Engineer: The site on this archaeal OsmC-like protein mixes charged helical residues with greasy and aromatic side chains on a neighbouring strand. How does a nanobody satisfy both kinds of chemistry?

The target sequence is: MEFKPVTMTVRHTGNMSFSAHTSTGLTIPIDAHVHLGGGGAIPNPIDYLFASLGGCIGIKILLDLGDKGIKPEQLLIETTATRKQDLPATFETVHHLISLKCACDEAVIADTLKKTMTLLCPIAVIFGETSTMTWEFRLIQ

The starting nanobody is: QVQLQESGGGLVQAGGSLRLSCAVSGINLGKAEMYWYRQAPGKQRELVAIISVDKSKIYADSAKGRFTISRDNTKNTVYLQMDNLKPEDTAVYYCNALKNLKDYWGQGTQVTVSS

Computed backbone of the complex, before any changes:
């Protein structure tokens, strides 16, 4: 598969709000955190950053397990992160708790997660350059 | 620079035992997650065992009860004890280290189990 360049246009729409426009014609509303004058009804940039991280991880897990003939009945990714208490307030630690409902060999799941975080998910790889990223999983009955 | 060197492979009769070693340099073994993988001819590489930083262990179903992963932090060496070997265990065995989301691989050691 060819990896094409990414483009995005972000336009100020008033107050602290913006509208992002994908090359495929989708619109993503963005607001500041309420502490910075946002309205509290639209996700802020940090919300989207972590949503994209979790979504990327989830998608790559499903694709890699699918290549192995495995289809989990449930997949949940719960991410927590800490921040530096100084500017720039980047993320120090990022931890993922990954829950799967799957009749699977634990070693297969562990291998998929390692591949996801180190190779398959570009967003996780980017995070790993600036933060300490860890994960654990549990198999749900 | 990180280096992993496997040793201890060879030819063994079914039912026998082998102990693989992985000498690690350039990283602190106590701060890395360590893996053993294997790849049989014509098959995809598969995970056999993990030993995590906290010394917890995960084994593939095919290895449970027969294989034991361990490490010696003073020698910076990881081991795979393989007992009751079967012809299906014939493969190249690879040591792998994960630190700070970076993968480091050894060159592999051949294990051949004759019937």
């Amino acid at each position: 598969m060819e990896f094409k360049p990414v483009t995005m246009t972000v336009r100020h729409t008033g107050n602290m709000s913006f509208s992002a426009h994908t090359s495929t014609g989708l619109t993503i509303p963005i607001d500041a955190h309420v502490h910075l004058g946002g309205g509290g009804a639209i996700p802020n940039p940090i919300d989207y950053l972590f949503a994209s991280l979790g979504g990327c991880i989830g998608i790559k897990i499903l694709l890699d397990l699918g290549d192995k003939g495995i289809k989990p009945e449930q997949l949940l990714i719960e991410t927590t992160a800490t921040r530096k208490q100084d500017l720039p307030a980047t993320f120090e630690t990022v931890h993922h708790l990954i829950s799967l409902k799957c009749a699977c060999d634990e070693a297969v799941i562990a291998d998929t997660l390692k591949k996801t975080m180190t190779l398959l998910c570009p967003i996780a790889v980017i995070f790993g350059e600036t933060s300490t990223m860890t994960w654990e999983f549990r198999l749900i009955q | 620079q990180v280096q992993l060197q496997e040793s201890g492979g060879g030819l063994v009769q079914a039912g026998g035992s082998l102990r693989l070693s992985c000498a690690v340099s350039g990283i602190n073994l106590g701060k890395a997650e360590m893996y053993w993988y294997r790849q049989a001819p014509g098959k995809q590489r598969e995970l056999v065992a993990i030993i995590s930083v906290d010394k917890s262990k995960i084994y593939a179903d095919s290895a449970k009860g027969r294989f034991t992963i361990s490490r010696d932090n003073t020698k910076n060496t990881v081991y795979l004890q393989m007992d009751n070997l079967k012809p299906e265990d014939t493969a190249v065995y690879y040591c792998n280290a994960l630190k700070n989301l970076k993968d480091y691989w050894g060159q592999g050691t051949q294990v051949t189990v004759s019937s």

Analyst: All structures and binding effects here are computed, not measured. Numbering is sequential along each chain, with no antibody scheme.

In the starting model, the nanobody's Tyr35, Tyr37, Asn96, Leu98 and Asp103 surround target Lys114. Its Leu47 lies against target Ala107 and Asp111, while its Ile58 and Leu101 reach the strands. Each mutation is judged against the best so far, the working design.

Engineer: Take the nanobody's Asp103Leu, in CDR3. Is it beneficial, detrimental or neutral?

Analyst: Strongly detrimental, by prediction. Asp103 forms a salt bridge with target Lys114, and the leucine design has no reliable binding pose. Leucine cannot pair with a charge, which probably explains the loss.

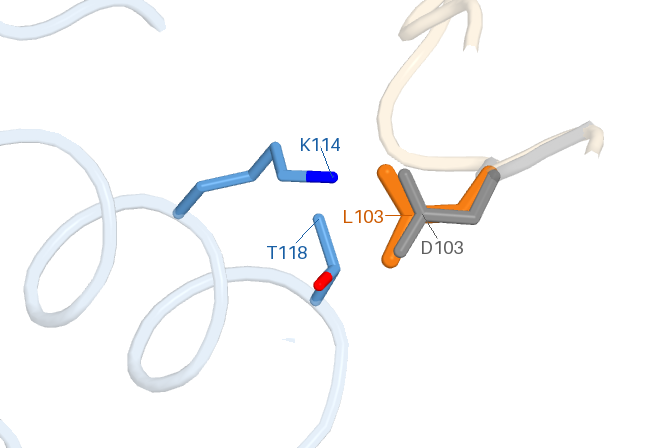
Asp103Leu overlaid on the earlier pose near target Lys114 and Thr118, with the old side chain gray, the new one orange and target residues blue. These views use one predicted model apiece and draw its polar contacts as dashes; the discussion ignores those that don't recur across predictions.

Engineer: Does combining Tyr35Phe, Leu98Met and Lys102Tyr improve binding?

Analyst: No, predicted binding is far worse. Tyr35 in CDR1 rests against target Lys114, Leu98 in CDR3 against Lys114 and Trp135, and Lys102 only grazes target Glu129. The new design cannot be placed confidently, and the blame cannot be divided among the mutations.

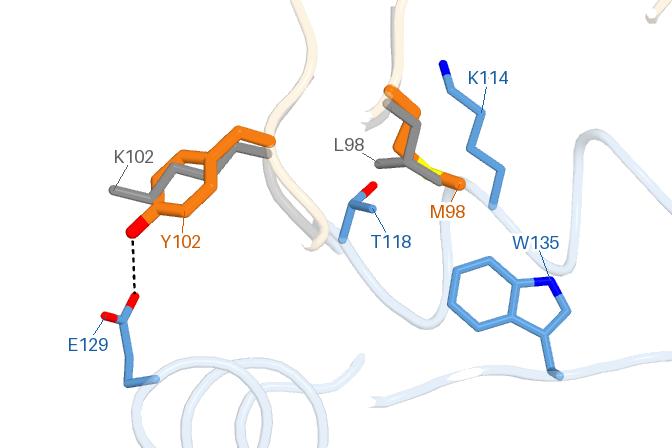
Leu98Met and Lys102Tyr with target Lys114, Thr118, Glu129 and Trp135.

Engineer: Should Leu101Gly, in CDR3, count as a gain of binding?

Analyst: No, it loses binding in the model. Leu101 covers target Thr118, Gly128, Met133 and Trp135, whereas glycine just brushes Thr118. Lost nonpolar contact may contribute, as may a floppier loop.

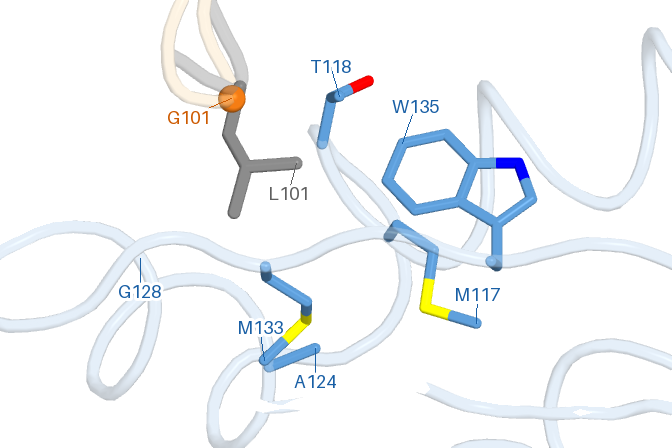
Leu101Gly with target Thr118, Gly128, Met133 and Trp135.

Engineer: Suppose Tyr35Val, Tyr59Phe and Asp103Ile are present. Is the nanobody a poorer binder?

Analyst: Yes, it is predicted to be much poorer, with no dependable pose. Valine removes the ring beside target Lys114, and isoleucine removes its charge partner. Tyr59, in CDR2, only skims target Asp105 and Ala107. I suspect the changes around the lysine, though none is isolated.

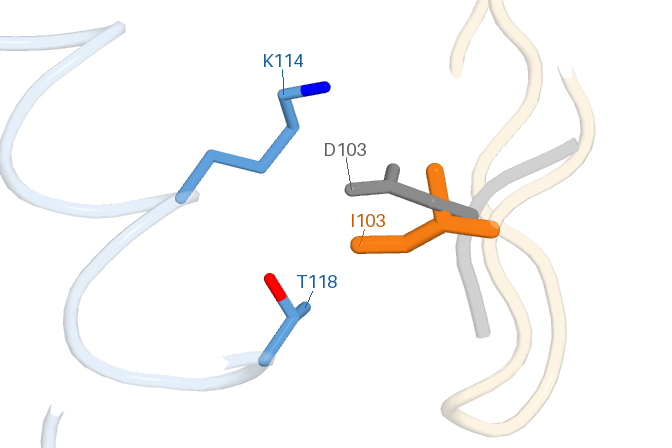
Asp103Ile overlaid on the earlier pose near target Lys114 and Thr118.

Engineer: Which label fits Asp103Trp?

Analyst: Detrimental, and by a wide predicted margin. Tryptophan lies against target Lys114, Lys115, Thr118 and Leu119 and hydrogen-bonds to Thr118, but the salt bridge is gone. Broader contact apparently cannot replace the charge pair.

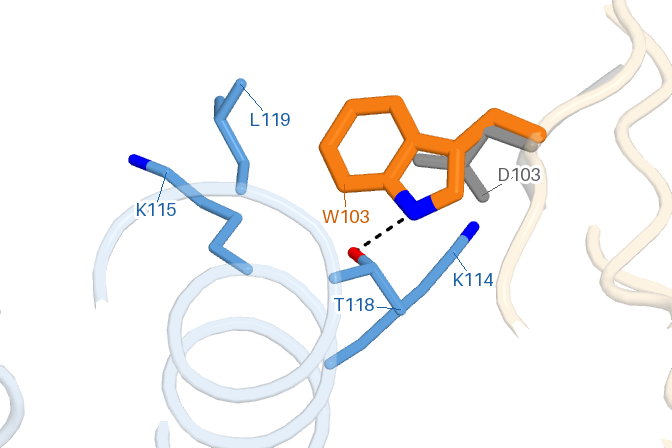
Asp103Trp with target Lys114, Lys115, Thr118 and Leu119.

Engineer: Do Gly30Ser, Val53Thr and Lys99Phe together improve binding?

Analyst: No, the prediction is roughly neutral. These positions, in CDR1, CDR2 and CDR3 respectively, make no consistent target contact before or after. The nanobody's Leu101 loses its contact with target Thr118, at no evident cost. The working design stays unchanged.

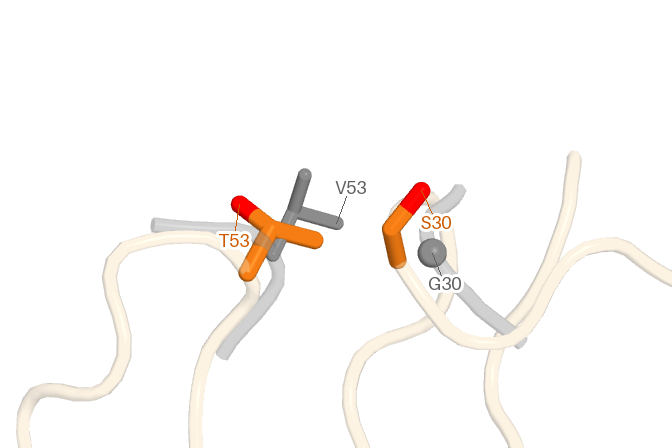
Gly30Ser and Val53Thr, with no target residue near enough to be drawn.

Engineer: Is Leu101Ser a gain-of-binding mutation?

Analyst: No, computed binding is about the same, so leucine stays. Serine exchanges leucine's packing for light contact with target Thr118, Gly128 and Met133. Nonpolar bulk is therefore not essential here, and the contacts do not really explain why serine is tolerated when glycine is not.

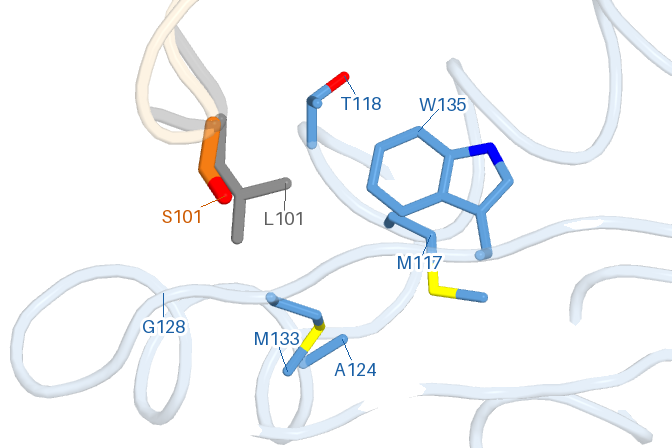
Leu101Ser with target Thr118, Gly128, Met133 and Trp135.

Engineer: Would Ile58Pro, Leu101Ile and Asp103Trp make a poorer binder?

Analyst: Yes, a far poorer one in the prediction, which finds no trustworthy pose. Ile58, in CDR2, normally sits against target Glu106, Ala107 and Phe137, and proline could distort the backbone there. But Asp103Trp is very damaging alone, so this says little about the other mutations.

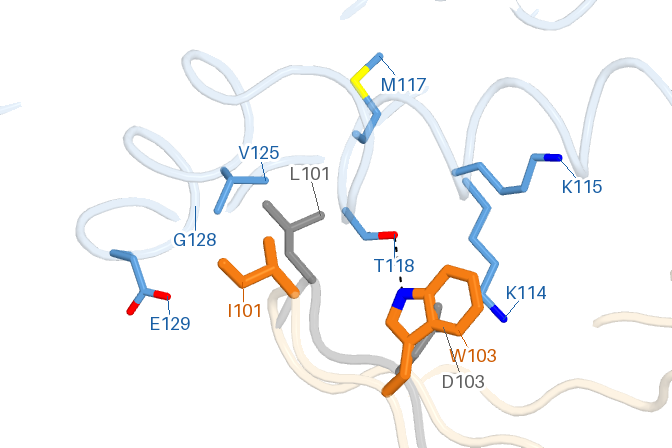
Leu101Ile and Asp103Trp with target Lys114, Met117, Thr118 and Gly128.

Engineer: Is Leu98Gly beneficial, detrimental or neutral?

Analyst: It is predicted to be severely detrimental. Leu98 spans target Lys114 and Trp135, linking helix and strand, and with glycine the pose becomes uncertain. Leucine probably supplies important packing between the lysine's hydrocarbon stem and the aromatic ring.

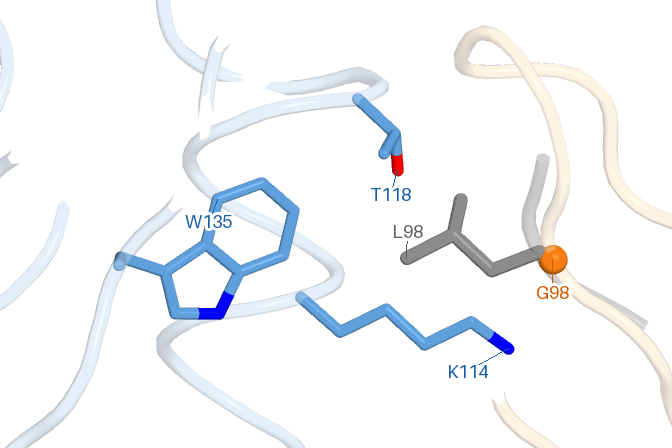
Leu98Gly with target Lys114, Thr118 and Trp135.

Engineer: Does the set Ile58Asp, Asn96Lys and Asp103Glu improve binding?

Analyst: No, modelled binding is much worse, and no clear pose emerges. Aspartate would put a negative charge near target Glu106. In CDR3, lysine would replace Asn96's hydrogen bond to target Lys114 with a like charge. Either repulsion could be responsible, while glutamate retains the charge needed for the salt bridge. Their separate effects are unknown.

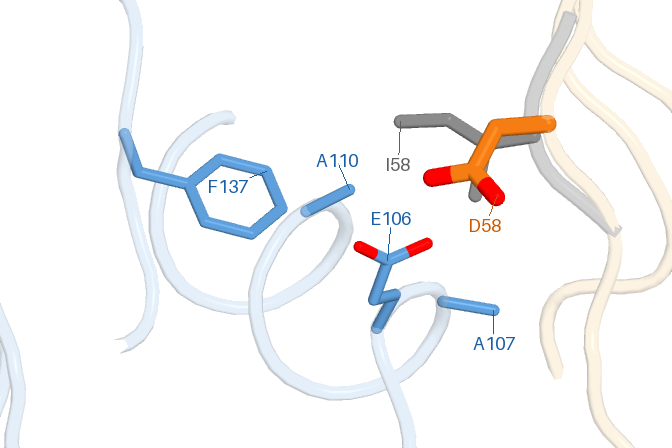
Ile58Asp overlaid on the earlier pose near target Glu106, Ala107, Ala110 and Phe137.

Engineer: Do Tyr35His, Leu98Ile and Asp103Thr amount to a gain?

Analyst: No, they bring a large predicted loss and leave the placement unresolved. All of the original residues contact target Lys114. Losing the acid is a plausible cause, but the smaller ring and altered branching could also matter.

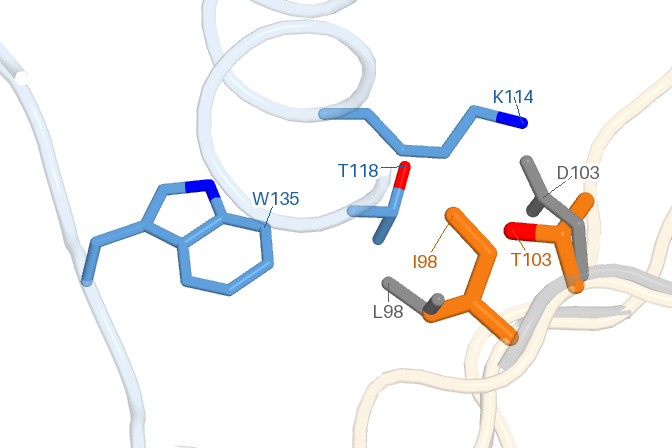
Leu98Ile and Asp103Thr overlaid on the earlier pose near target Lys114, Thr118 and Trp135.

Engineer: Suppose Ile58Trp is the only mutation. Is the binder poorer?

Analyst: Yes, far poorer by prediction. Isoleucine fits against target Glu106, Ala107 and Phe137, while tryptophan yields no convincing pose. The large, rigid indole may not fit that space.

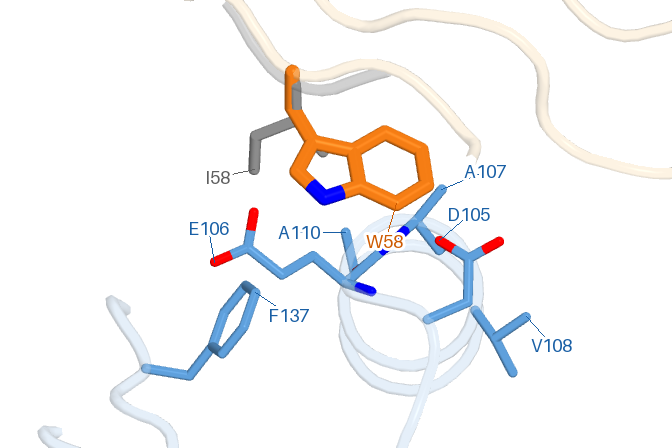
Ile58Trp overlaid on the earlier pose near target Glu106, Ala107, Ala110 and Phe137.

Engineer: And which label for Ile58Tyr?

Analyst: Heavily detrimental in the model. Again, isoleucine's contacts give way to an uncertain pose. Target Phe137 is close by, yet neither aromatic replacement works, suggesting that shape matters more here than a chance to stack rings.

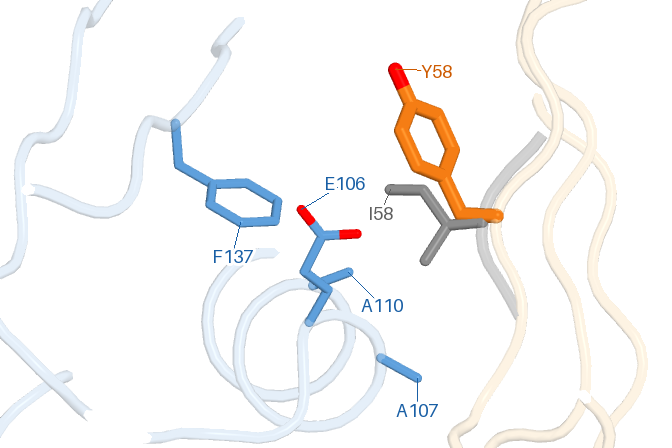
Ile58Tyr overlaid on the earlier pose near target Glu106, Ala107, Ala110 and Phe137.

Engineer: Does Tyr59Trp improve binding?

Analyst: No, it makes predicted binding far worse. Both side chains only skim target Asp105 and Ala107, so the contacts do not explain the drop.

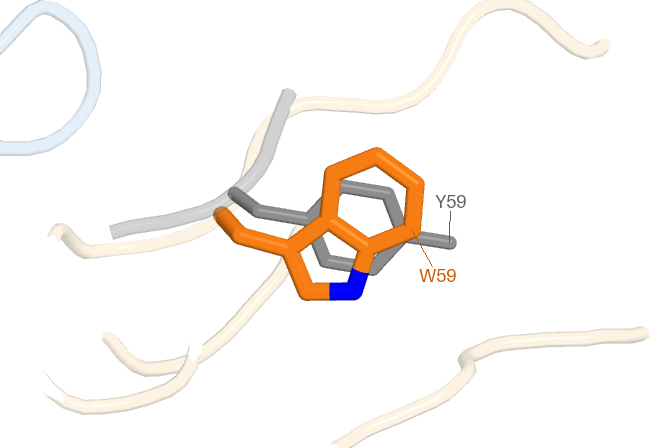
Tyr59Trp, with no target residue near enough to be drawn.

Engineer: Should Leu101Met be considered a gain?

Analyst: Yes, it gains predicted binding and becomes the working design. Methionine keeps leucine's contacts with target Gly128, Met133 and Trp135, and meets Met117 in place of Thr118. Its longer, flexible chain may fit this nonpolar patch better, although the serine result shows that greasiness alone does not set the outcome.

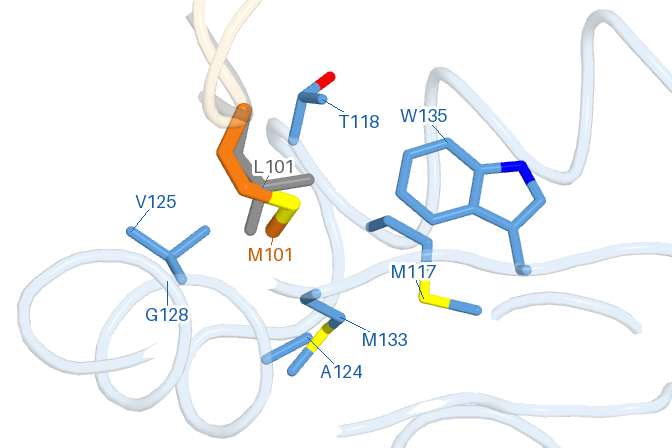
Leu101Met with target Met117, Gly128, Met133 and Trp135.

Engineer: On that background, would Lys57Thr, Tyr59Phe and Asp103Glu make a poorer binder?

Analyst: No, a better one by prediction, and all of them join Met101 in the working design. Glu103 keeps the salt bridge to target Lys114 and now also packs against it, plausibly thanks to its extra methylene. Position 57 in CDR2 has no stable target contact either way, and Phe59 skims target Asp105 and Ala107 as tyrosine does. Glutamate is the tempting explanation, but the gain belongs to the set.

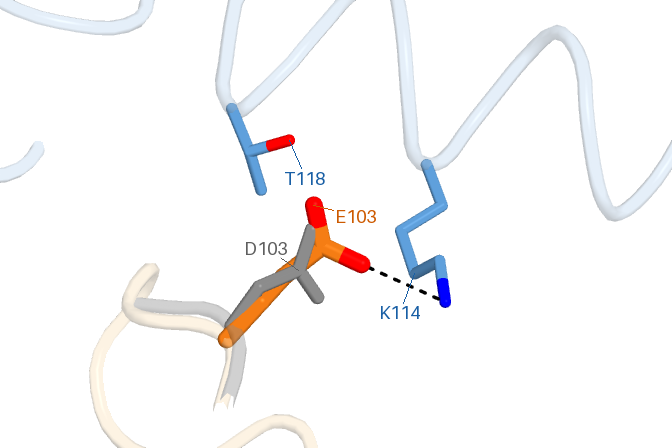
Asp103Glu with target Lys114 and Thr118.

Engineer: Are Ile58His, Leu98Phe and Glu103Phe together beneficial, detrimental or neutral?

Analyst: The prediction is sharply detrimental, with no credible pose, so they are not kept. Rings replace the aliphatic side chains facing target Phe137 and Trp135, and the acid paired with target Lys114 disappears. Crowding and the lost charge could each contribute.

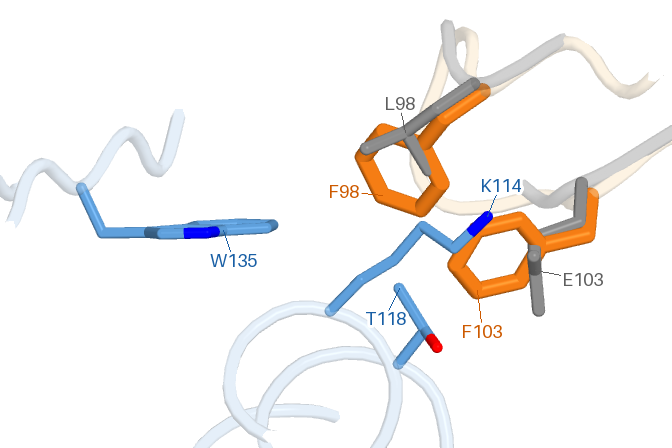
Leu98Phe and Glu103Phe overlaid on the earlier pose near target Lys114, Thr118 and Trp135.

Engineer: Which design is best overall?

Analyst: The one carrying Lys57Thr, Tyr59Phe, Leu101Met and Asp103Glu. It is predicted to bind far better than the start, with a confidently modelled interface.

Its sequence is: QVQLQESGGGLVQAGGSLRLSCAVSGINLGKAEMYWYRQAPGKQRELVAIISVDKSTIFADSAKGRFTISRDNTKNTVYLQMDNLKPEDTAVYYCNALKNMKEYWGQGTQVTVSS

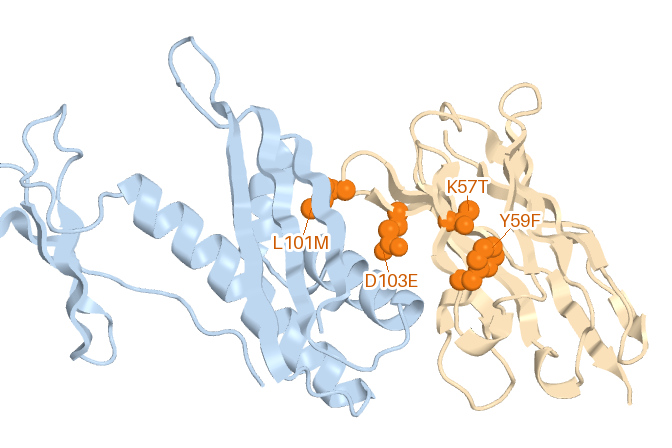
The whole final complex, target pale blue and nanobody pale orange, with side chains that differ from the start as orange spheres.

Engineer: So what does this target want from a binder?

Analyst: The predictions favor an acid at nanobody position 103 to pair with target Lys114, with glutamate in the best design. Around that lysine, they favor keeping Leu98, which also reaches target Trp135. Tyr35 packs there and Asn96 hydrogen-bonds, though neither is changed alone.

They also favor compact, aliphatic Ile58 against target Glu106, Ala107 and Phe137, and flexible Met101 against target Met117, Gly128, Met133 and Trp135. The nanobody's framework contributes throughout: Tyr37 hydrogen-bonds to target Asp111 and Lys114, Leu47 covers Ala107 and Asp111, and Asp61 makes a backbone hydrogen bond with Asp105 despite their like charges. Those framework residues are never varied.

In the nanobody, the predictions argue against uncharged replacements at 103, large aromatics at 58, tryptophan at 59, and glycine at 98 or 101.